# Reshaping a nanobody against a PH domain-containing protein

Our target is a PH domain-containing protein from Clupeocephala.

Target sequence: HRYVNLFVCKSLSLSLLGGFMFKQWKEKYIVLTVEGSLFVCKDADSPPDQVVVLQSDCHSIVEGKEILDLPRLPPGGRRDCCFALILPQDKFLLLLSDDPDDCRSVWTFSLFMNIALI

Starting nanobody, numbered sequentially along the chain: QLQLVESGGGLVQAGGSLRLSCTASGSTLMMGWFRQGPGKEREFVASIIWENGRTYYVDSVKGRFTISRDNAKNTLYLQMNSLKSEDTAVYYCAALPLEGSYYVVHWGKGTRVTVSS

Predicted structure:
Amino acid sequence: HRYVNLFVCKSLSLSLLGGFMFKQWKEKYIVLTVEGSLFVCKDADSPPDQVVVLQSDCHSIVEGKEILDLPRLPPGGRRDCCFALILPQDKFLLLLSDDPDDCRSVWTFSLFMNIALI
Amino acid sequence: QLQLVESGGGLVQAGGSLRLSCTASGSTLMMGWFRQGPGKEREFVASIIWENGRTYYVDSVKGRFTISRDNAKNTLYLQMNSLKSEDTAVYYCAALPLEGSYYVVHWGKGTRVTVSS
Repeated sequence: HRYVNLFVCKSLSLSLLGGFMFKQWKEKYIVLTVEGSLFVCKDADSPPDQVVVLQSDCHSIVEGKEILDLPRLPPGGRRDCCFALILPQDKFLLLLSDDPDDCRSVWTFSLFMNIALI
Repeated sequence: QLQLVESGGGLVQAGGSLRLSCTASGSTLMMGWFRQGPGKEREFVASIIWENGRTYYVDSVKGRFTISRDNAKNTLYLQMNSLKSEDTAVYYCAALPLEGSYYVVHWGKGTRVTVSS
């Protein structure tokens, strides 16, 4: 219910269980909550279409330069503006920001909350 | 190994102020404050990204608490104003080290803040 920060970025959800196909980068509103959840929303007023509880649902967070087999980025996208949340069952949530400072901030805060709330 | 030393806790009347400090023995990516009230779970209070100074706060402390850093002294501060009884807790400094084998948050021993009515 209470938010720490709100970011707009492009995201791509992947799963290796059923294979990767027909996935497109989509613009999403990323909400970080005080309870340590990351919400992926269509827009600022929509309920989340994906929820990641960072301390329980997120195995690790990986910077763009360390992502193996990174999918093709949208035009203007940069590897150093990207990071991934590694989720259970071989699932990934890739996030790409237009602004490296926003990307670093979201990555750093998500990592901090992922570890601090264990 | 990164060490964190907190100070500044104490007993204060409602409406009063306290300033907490936390000195880190090494460089960090992020530092912050968490608190644990009696019989409650540890909760996030505020944090600051060391490099760029960007801050984050839980809504219940916005406008009353200010987190800041002194880069030269490697010290984190929490200025707490307009204190309320619900702010009573042990306050823990937390830090994500800049270097290390992998991402481990280090914790201080905590400093007790008691707000009396």

Every structure and every effect on binding here is computed, with nothing measured.

## The face against target residues 104 to 116

We begin with S47M/Y103W/V105L. In the starting nanobody, our first reference, S47 grazes target F109 and F112, Y103 rests on target W107 and L111, and V105 lies against target F112, I115 and A116. The predicted effect is strongly negative. The model finds no convincing complex, perhaps because three larger side chains crowd the interface.

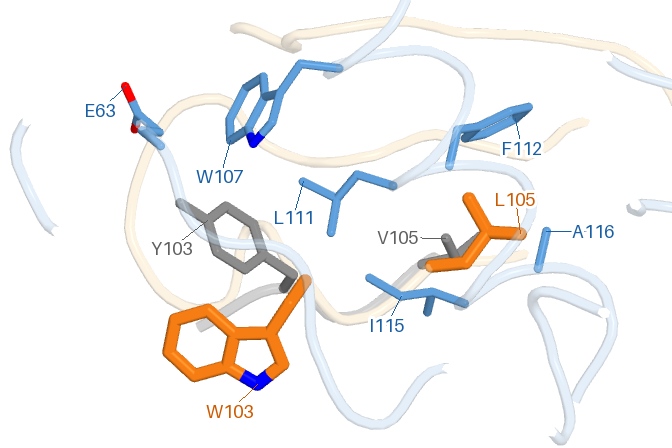
Y103W and V105L on the reference pose near target W107, L111, F112 and I115, with old side chains gray, new ones orange and target residues blue. Each close-up shows one of several predicted models, with close polar atoms joined by dashes; the text follows the consensus of the predictions, so the two can differ.

Next comes L29K/M30L/Y103F. Binder L29 brushes target W107 and T108, M30 sits against target T108, F109 and F112, and Y103 covers target W107 and L111. By the model, this candidate is far less likely to bind, and its placement is uncertain. Two of the replacements look conservative, but we cannot separate them from the new lysine.

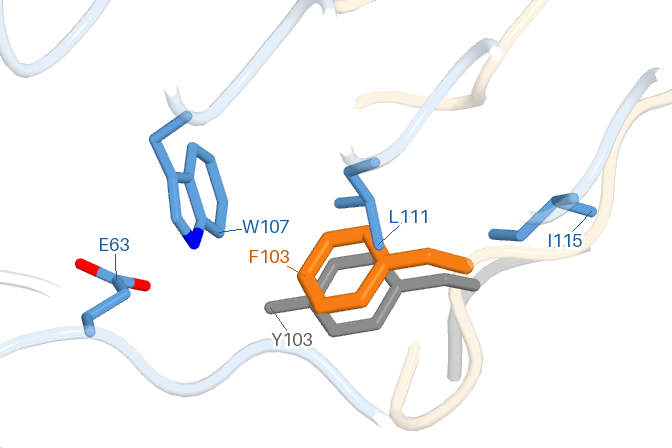
Y103F on the reference pose, beside target E63, W107, L111 and I115.

M30Q/S47W/Y103V changes two binder residues facing target F109 and F112, along with the tyrosine on target W107 and L111. It is predicted to diminish binding sharply. Without a reliable structure, we can only suspect that added polarity and redistributed bulk fit this hydrophobic surface poorly.

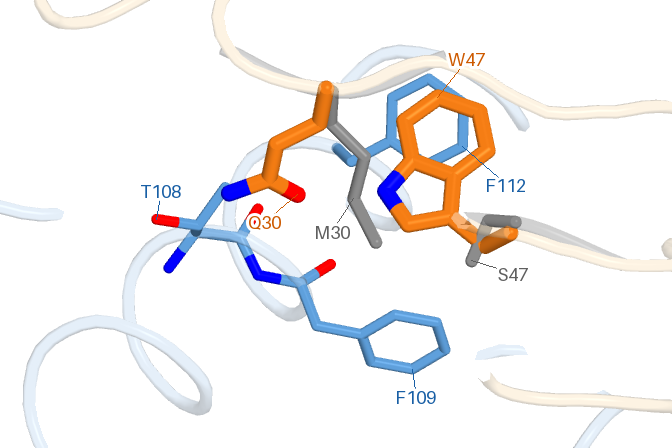
M30Q and S47W on the reference pose, facing target T108, F109 and F112.

Now consider I49Q/P97A/L98R. Binder I49 leans on target S105 and T108, while P97 and L98 have no lasting contact. The predicted effect is positive, and this becomes the reference. Q49 keeps both contacts and adds a hydrogen bond to target S105, while binder Y103 gains one to target E63. An amide plausibly suits these hydroxyl-bearing neighbors better than isoleucine does, though the gain belongs to the three replacements together.

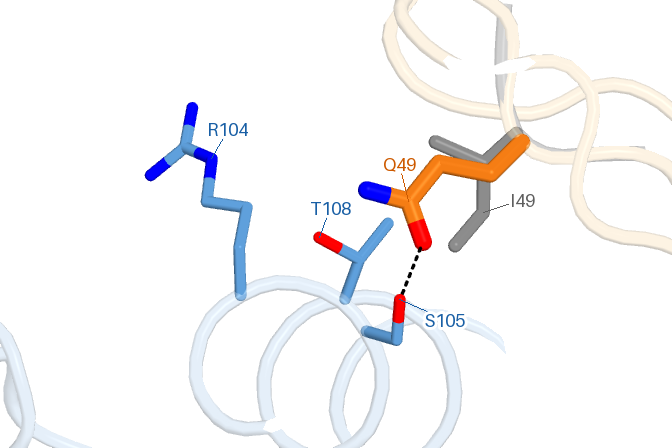
I49Q beside target R104, S105 and T108.

## The binding loops and their neighbors

S101D changes a binder serine with no persistent target partner. Predicted binding is about the same, so we keep the reference. The aspartate finds no partner either. The hydrogen bond from binder Y103 to target E63 disappears, which suggests that it contributes little.

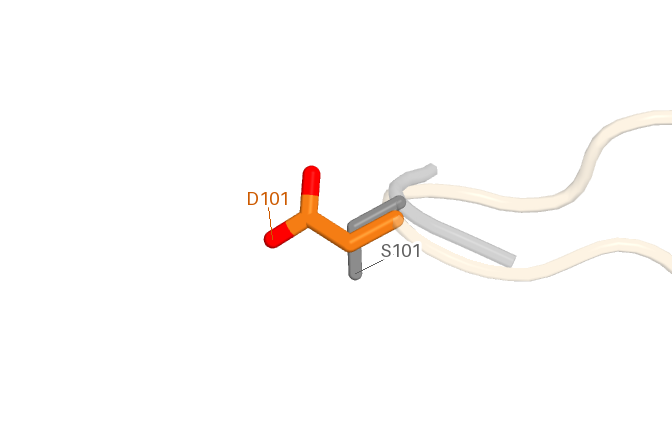
S101D, with no target residue near enough to draw.

What about M30I, at the methionine lying on target T108, F109 and F112? The predicted effect is neutral, and M30 stays. Isoleucine reaches the same residues, so another hydrophobic side chain of similar size can apparently do the job.

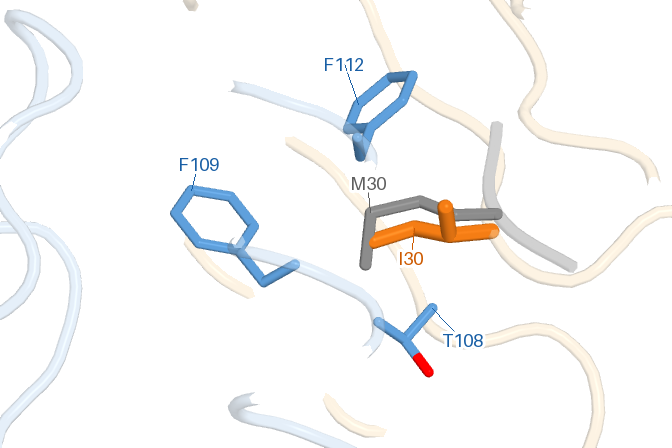
M30I against target T108, F109 and F112.

V104Y replaces a binder valine that only skims target I115. The candidate is about as likely to bind, by the model, and is not carried forward. Tyrosine skims I115 too, so its larger ring seems to find little extra surface.

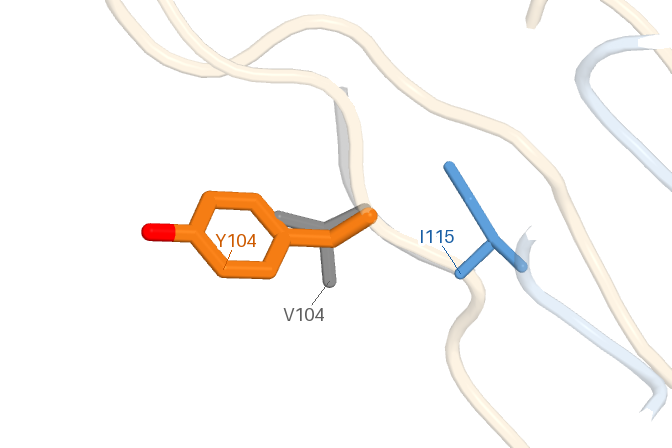
V104Y near target I115.

We turn to N52G/L96H/Y103I. Binder N52 lightly touches target D101 and S105, L96 presses on target L111 and F112, and Y103 bonds to target E63 while covering W107 and L111. The predicted effect is strongly negative, with no dependable pose. Disturbing both side chains around target L111 may be the cost, although the glycine could also matter.

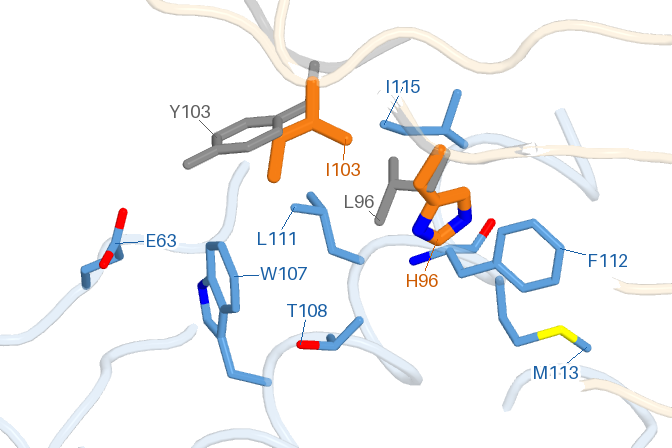
Y103I and L96H on the reference pose, near target E63, W107, L111 and F112.

In S47F/Q49N/V105W, we replace the serine grazing target F109 and F112, the glutamine bonded to target S105, and the valine on target F112, I115 and A116. Together these are predicted to diminish binding greatly. No trustworthy arrangement emerges; the two new rings may lack room, and the shorter amide may lose its reach.

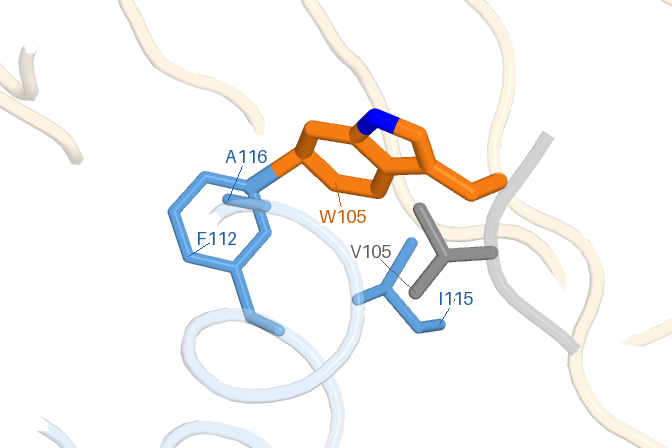
V105W beside target F112, I115 and A116.

## Around target F109 and F112

G32Y puts a side chain where the binder's glycine only just meets target F112. It is predicted to boost binding, and we adopt it. Y32 lies against target F109 and F112, and the surrounding contacts shift. Binder F34 and R42 reach target I118, and Q49 bonds to the backbone of target R104. Meanwhile, binder M30, F34 and F44 lose target F112, A116 and M113, respectively. The benefit could come from aromatic packing, from this rearrangement, or from both.

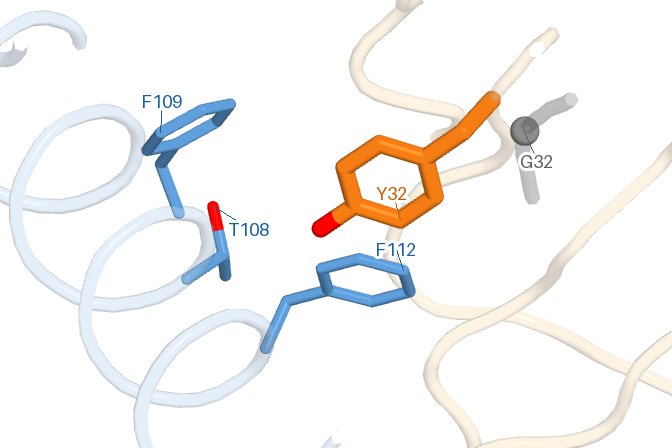
G32Y with target T108, F109 and F112.

From there we try Y32G/Q49V/V105L. Binder Y32 touches those two phenylalanines, Q49 now hydrogen-bonds to target R104 and T108, and V105 meets target F112, I115 and A116. By the model, this candidate is less likely to bind. G32 hardly reaches F112, V49 rests on target S105 without the glutamine's hydrogen bonds, and L105 keeps the valine's partners. Some earlier packing returns, but binder R42 loses target I118, N52 its hydrogen bond to target D101, and R54 its salt bridge to target D99. The thinner polar network may explain the decline.

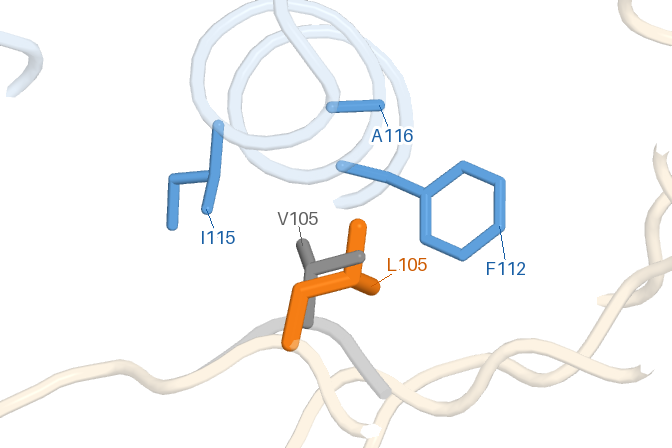
V105L against target F112, I115 and A116.

Take A94G/L96F/Y103E. Binder A94 touches target F112, L96 contacts target T108, L111 and F112, and Y103 spans target E63, W107 and L111. The predicted effect is negative by a wide margin, and the model cannot place the binder with confidence. Glutamate near target E63 could be repelled, while phenylalanine may overfill the leucine's space.

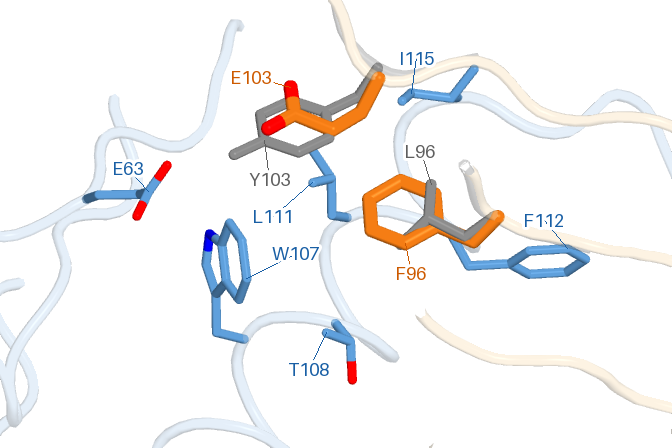
L96F and Y103E on the reference pose, near target E63, W107, L111 and F112.

With L29Y/Y32F/S47D, we alter the binder's ring on target F109 and F112, plus two glancing contacts, L29 with target R104 and S47 with target F109. Binding becomes far less likely, by the model, and no clear pose appears. Burying aspartate beside a phenylalanine is a plausible penalty, but this candidate does not isolate it.

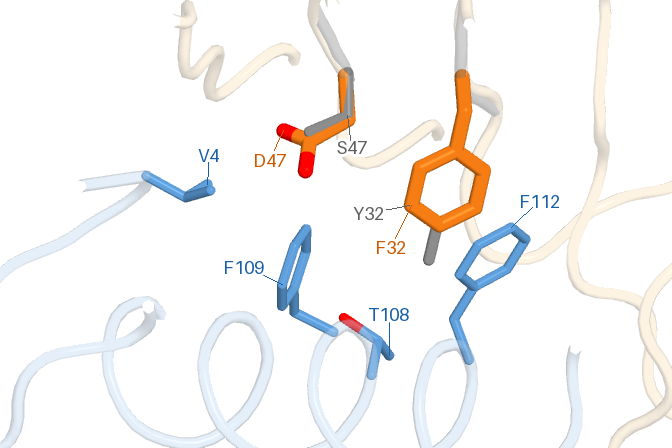
Y32F and S47D on the reference pose, near target V4, T108, F109 and F112.

## Around target T108 and R104

M30R replaces a methionine that, in the current reference, rests on target T108. This alone is predicted to diminish binding severely, leaving no credible complex. Since isoleucine is tolerated in an earlier reference, the likely trouble is a long, charged side chain in a largely nonpolar space.

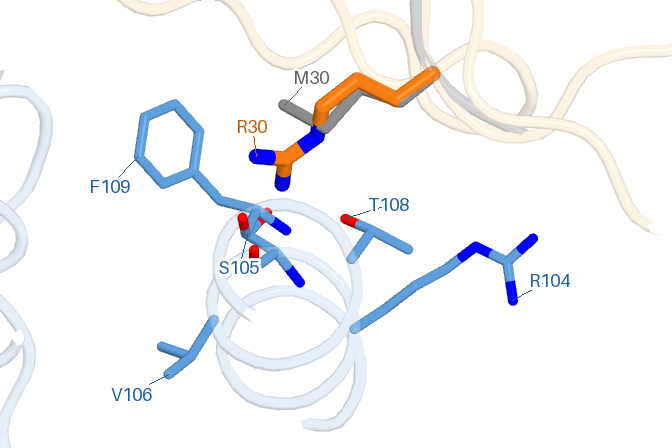
M30R on the reference pose, near target R104, S105, T108 and F109.

Next is L29F/M30R/Y56L. Binder L29 grazes target R104, M30 meets target T108, and Y56 lies on target V4, N5 and S105, hydrogen-bonding to that serine. The predicted effect is strongly negative, with the pose unresolved. M30R may be enough to explain this, so we learn little about its companions.

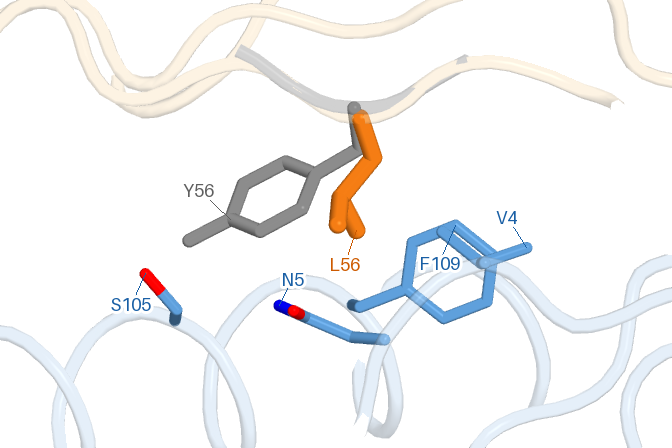
Y56L on the reference pose, beside target V4, N5, S105 and F109.

Consider Y32A/E51D/S101D. Binder Y32 sits on target F109 and F112, E51 forms a salt bridge with target R104, and S101 has no stable contact. The combination is predicted to boost binding and becomes the reference. D51 keeps the salt bridge, while binder A32 and D101 make no steady contact. Binder M30 regains target F112, and Q49 loses its packing and backbone hydrogen bond with target R104.

These contacts do not readily explain the gain. S101D alone is neutral in an earlier reference, and neither other replacement is tested singly. We do see that the model needs no ring at position 32 in this setting.

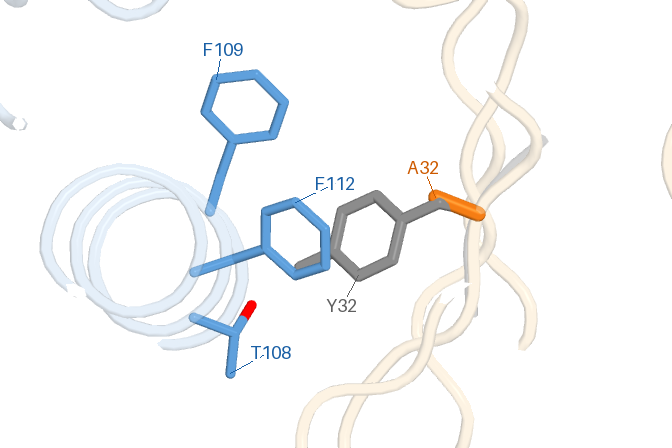
Y32A near target T108, F109 and F112.

## The interface as a whole

That candidate is the best overall and, by the model, far more likely to bind than the start. It carries G32A/I49Q/E51D/P97A/L98R/S101D, and its interface is predicted with confidence.

Final sequence: QLQLVESGGGLVQAGGSLRLSCTASGSTLMMAWFRQGPGKEREFVASIQWDNGRTYYVDSVKGRFTISRDNAKNTLYLQMNSLKSEDTAVYYCAALAREGDYYVVHWGKGTRVTVSS

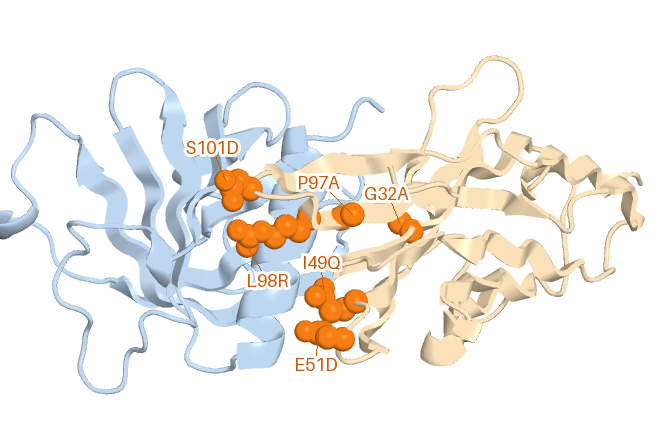
The whole final complex, with the target pale blue, the binder pale orange and side chains that differ from the start as orange spheres.

So what does this target want? The predictions favor a hydrophobic cover for the helical surface around its F112, supplied by binder M30, F34, A94, L96, V105 and W107. Position 30 accepts methionine or isoleucine. Binder Y103 extends the cover over target W107 and L111 and bonds to target E63. Every candidate replacing that tyrosine fares much worse, though always with other changes present.

Beside this patch, the predictions favor polar partners: glutamine at binder 49 for target T108, and an acid at 51 for target R104. Binder N52, R54 and Y56 pair with target D101, D102 and S105, respectively, and binder E43 forms a salt bridge with target R2. Position 32 appears to depend on context, since tyrosine and alanine each occur in an improved design.

The clearest thing to avoid is arginine at binder 30. The predictions also disfavor combinations that put bulk or charge at 47 or replace L96, although those warnings rest on grouped replacements.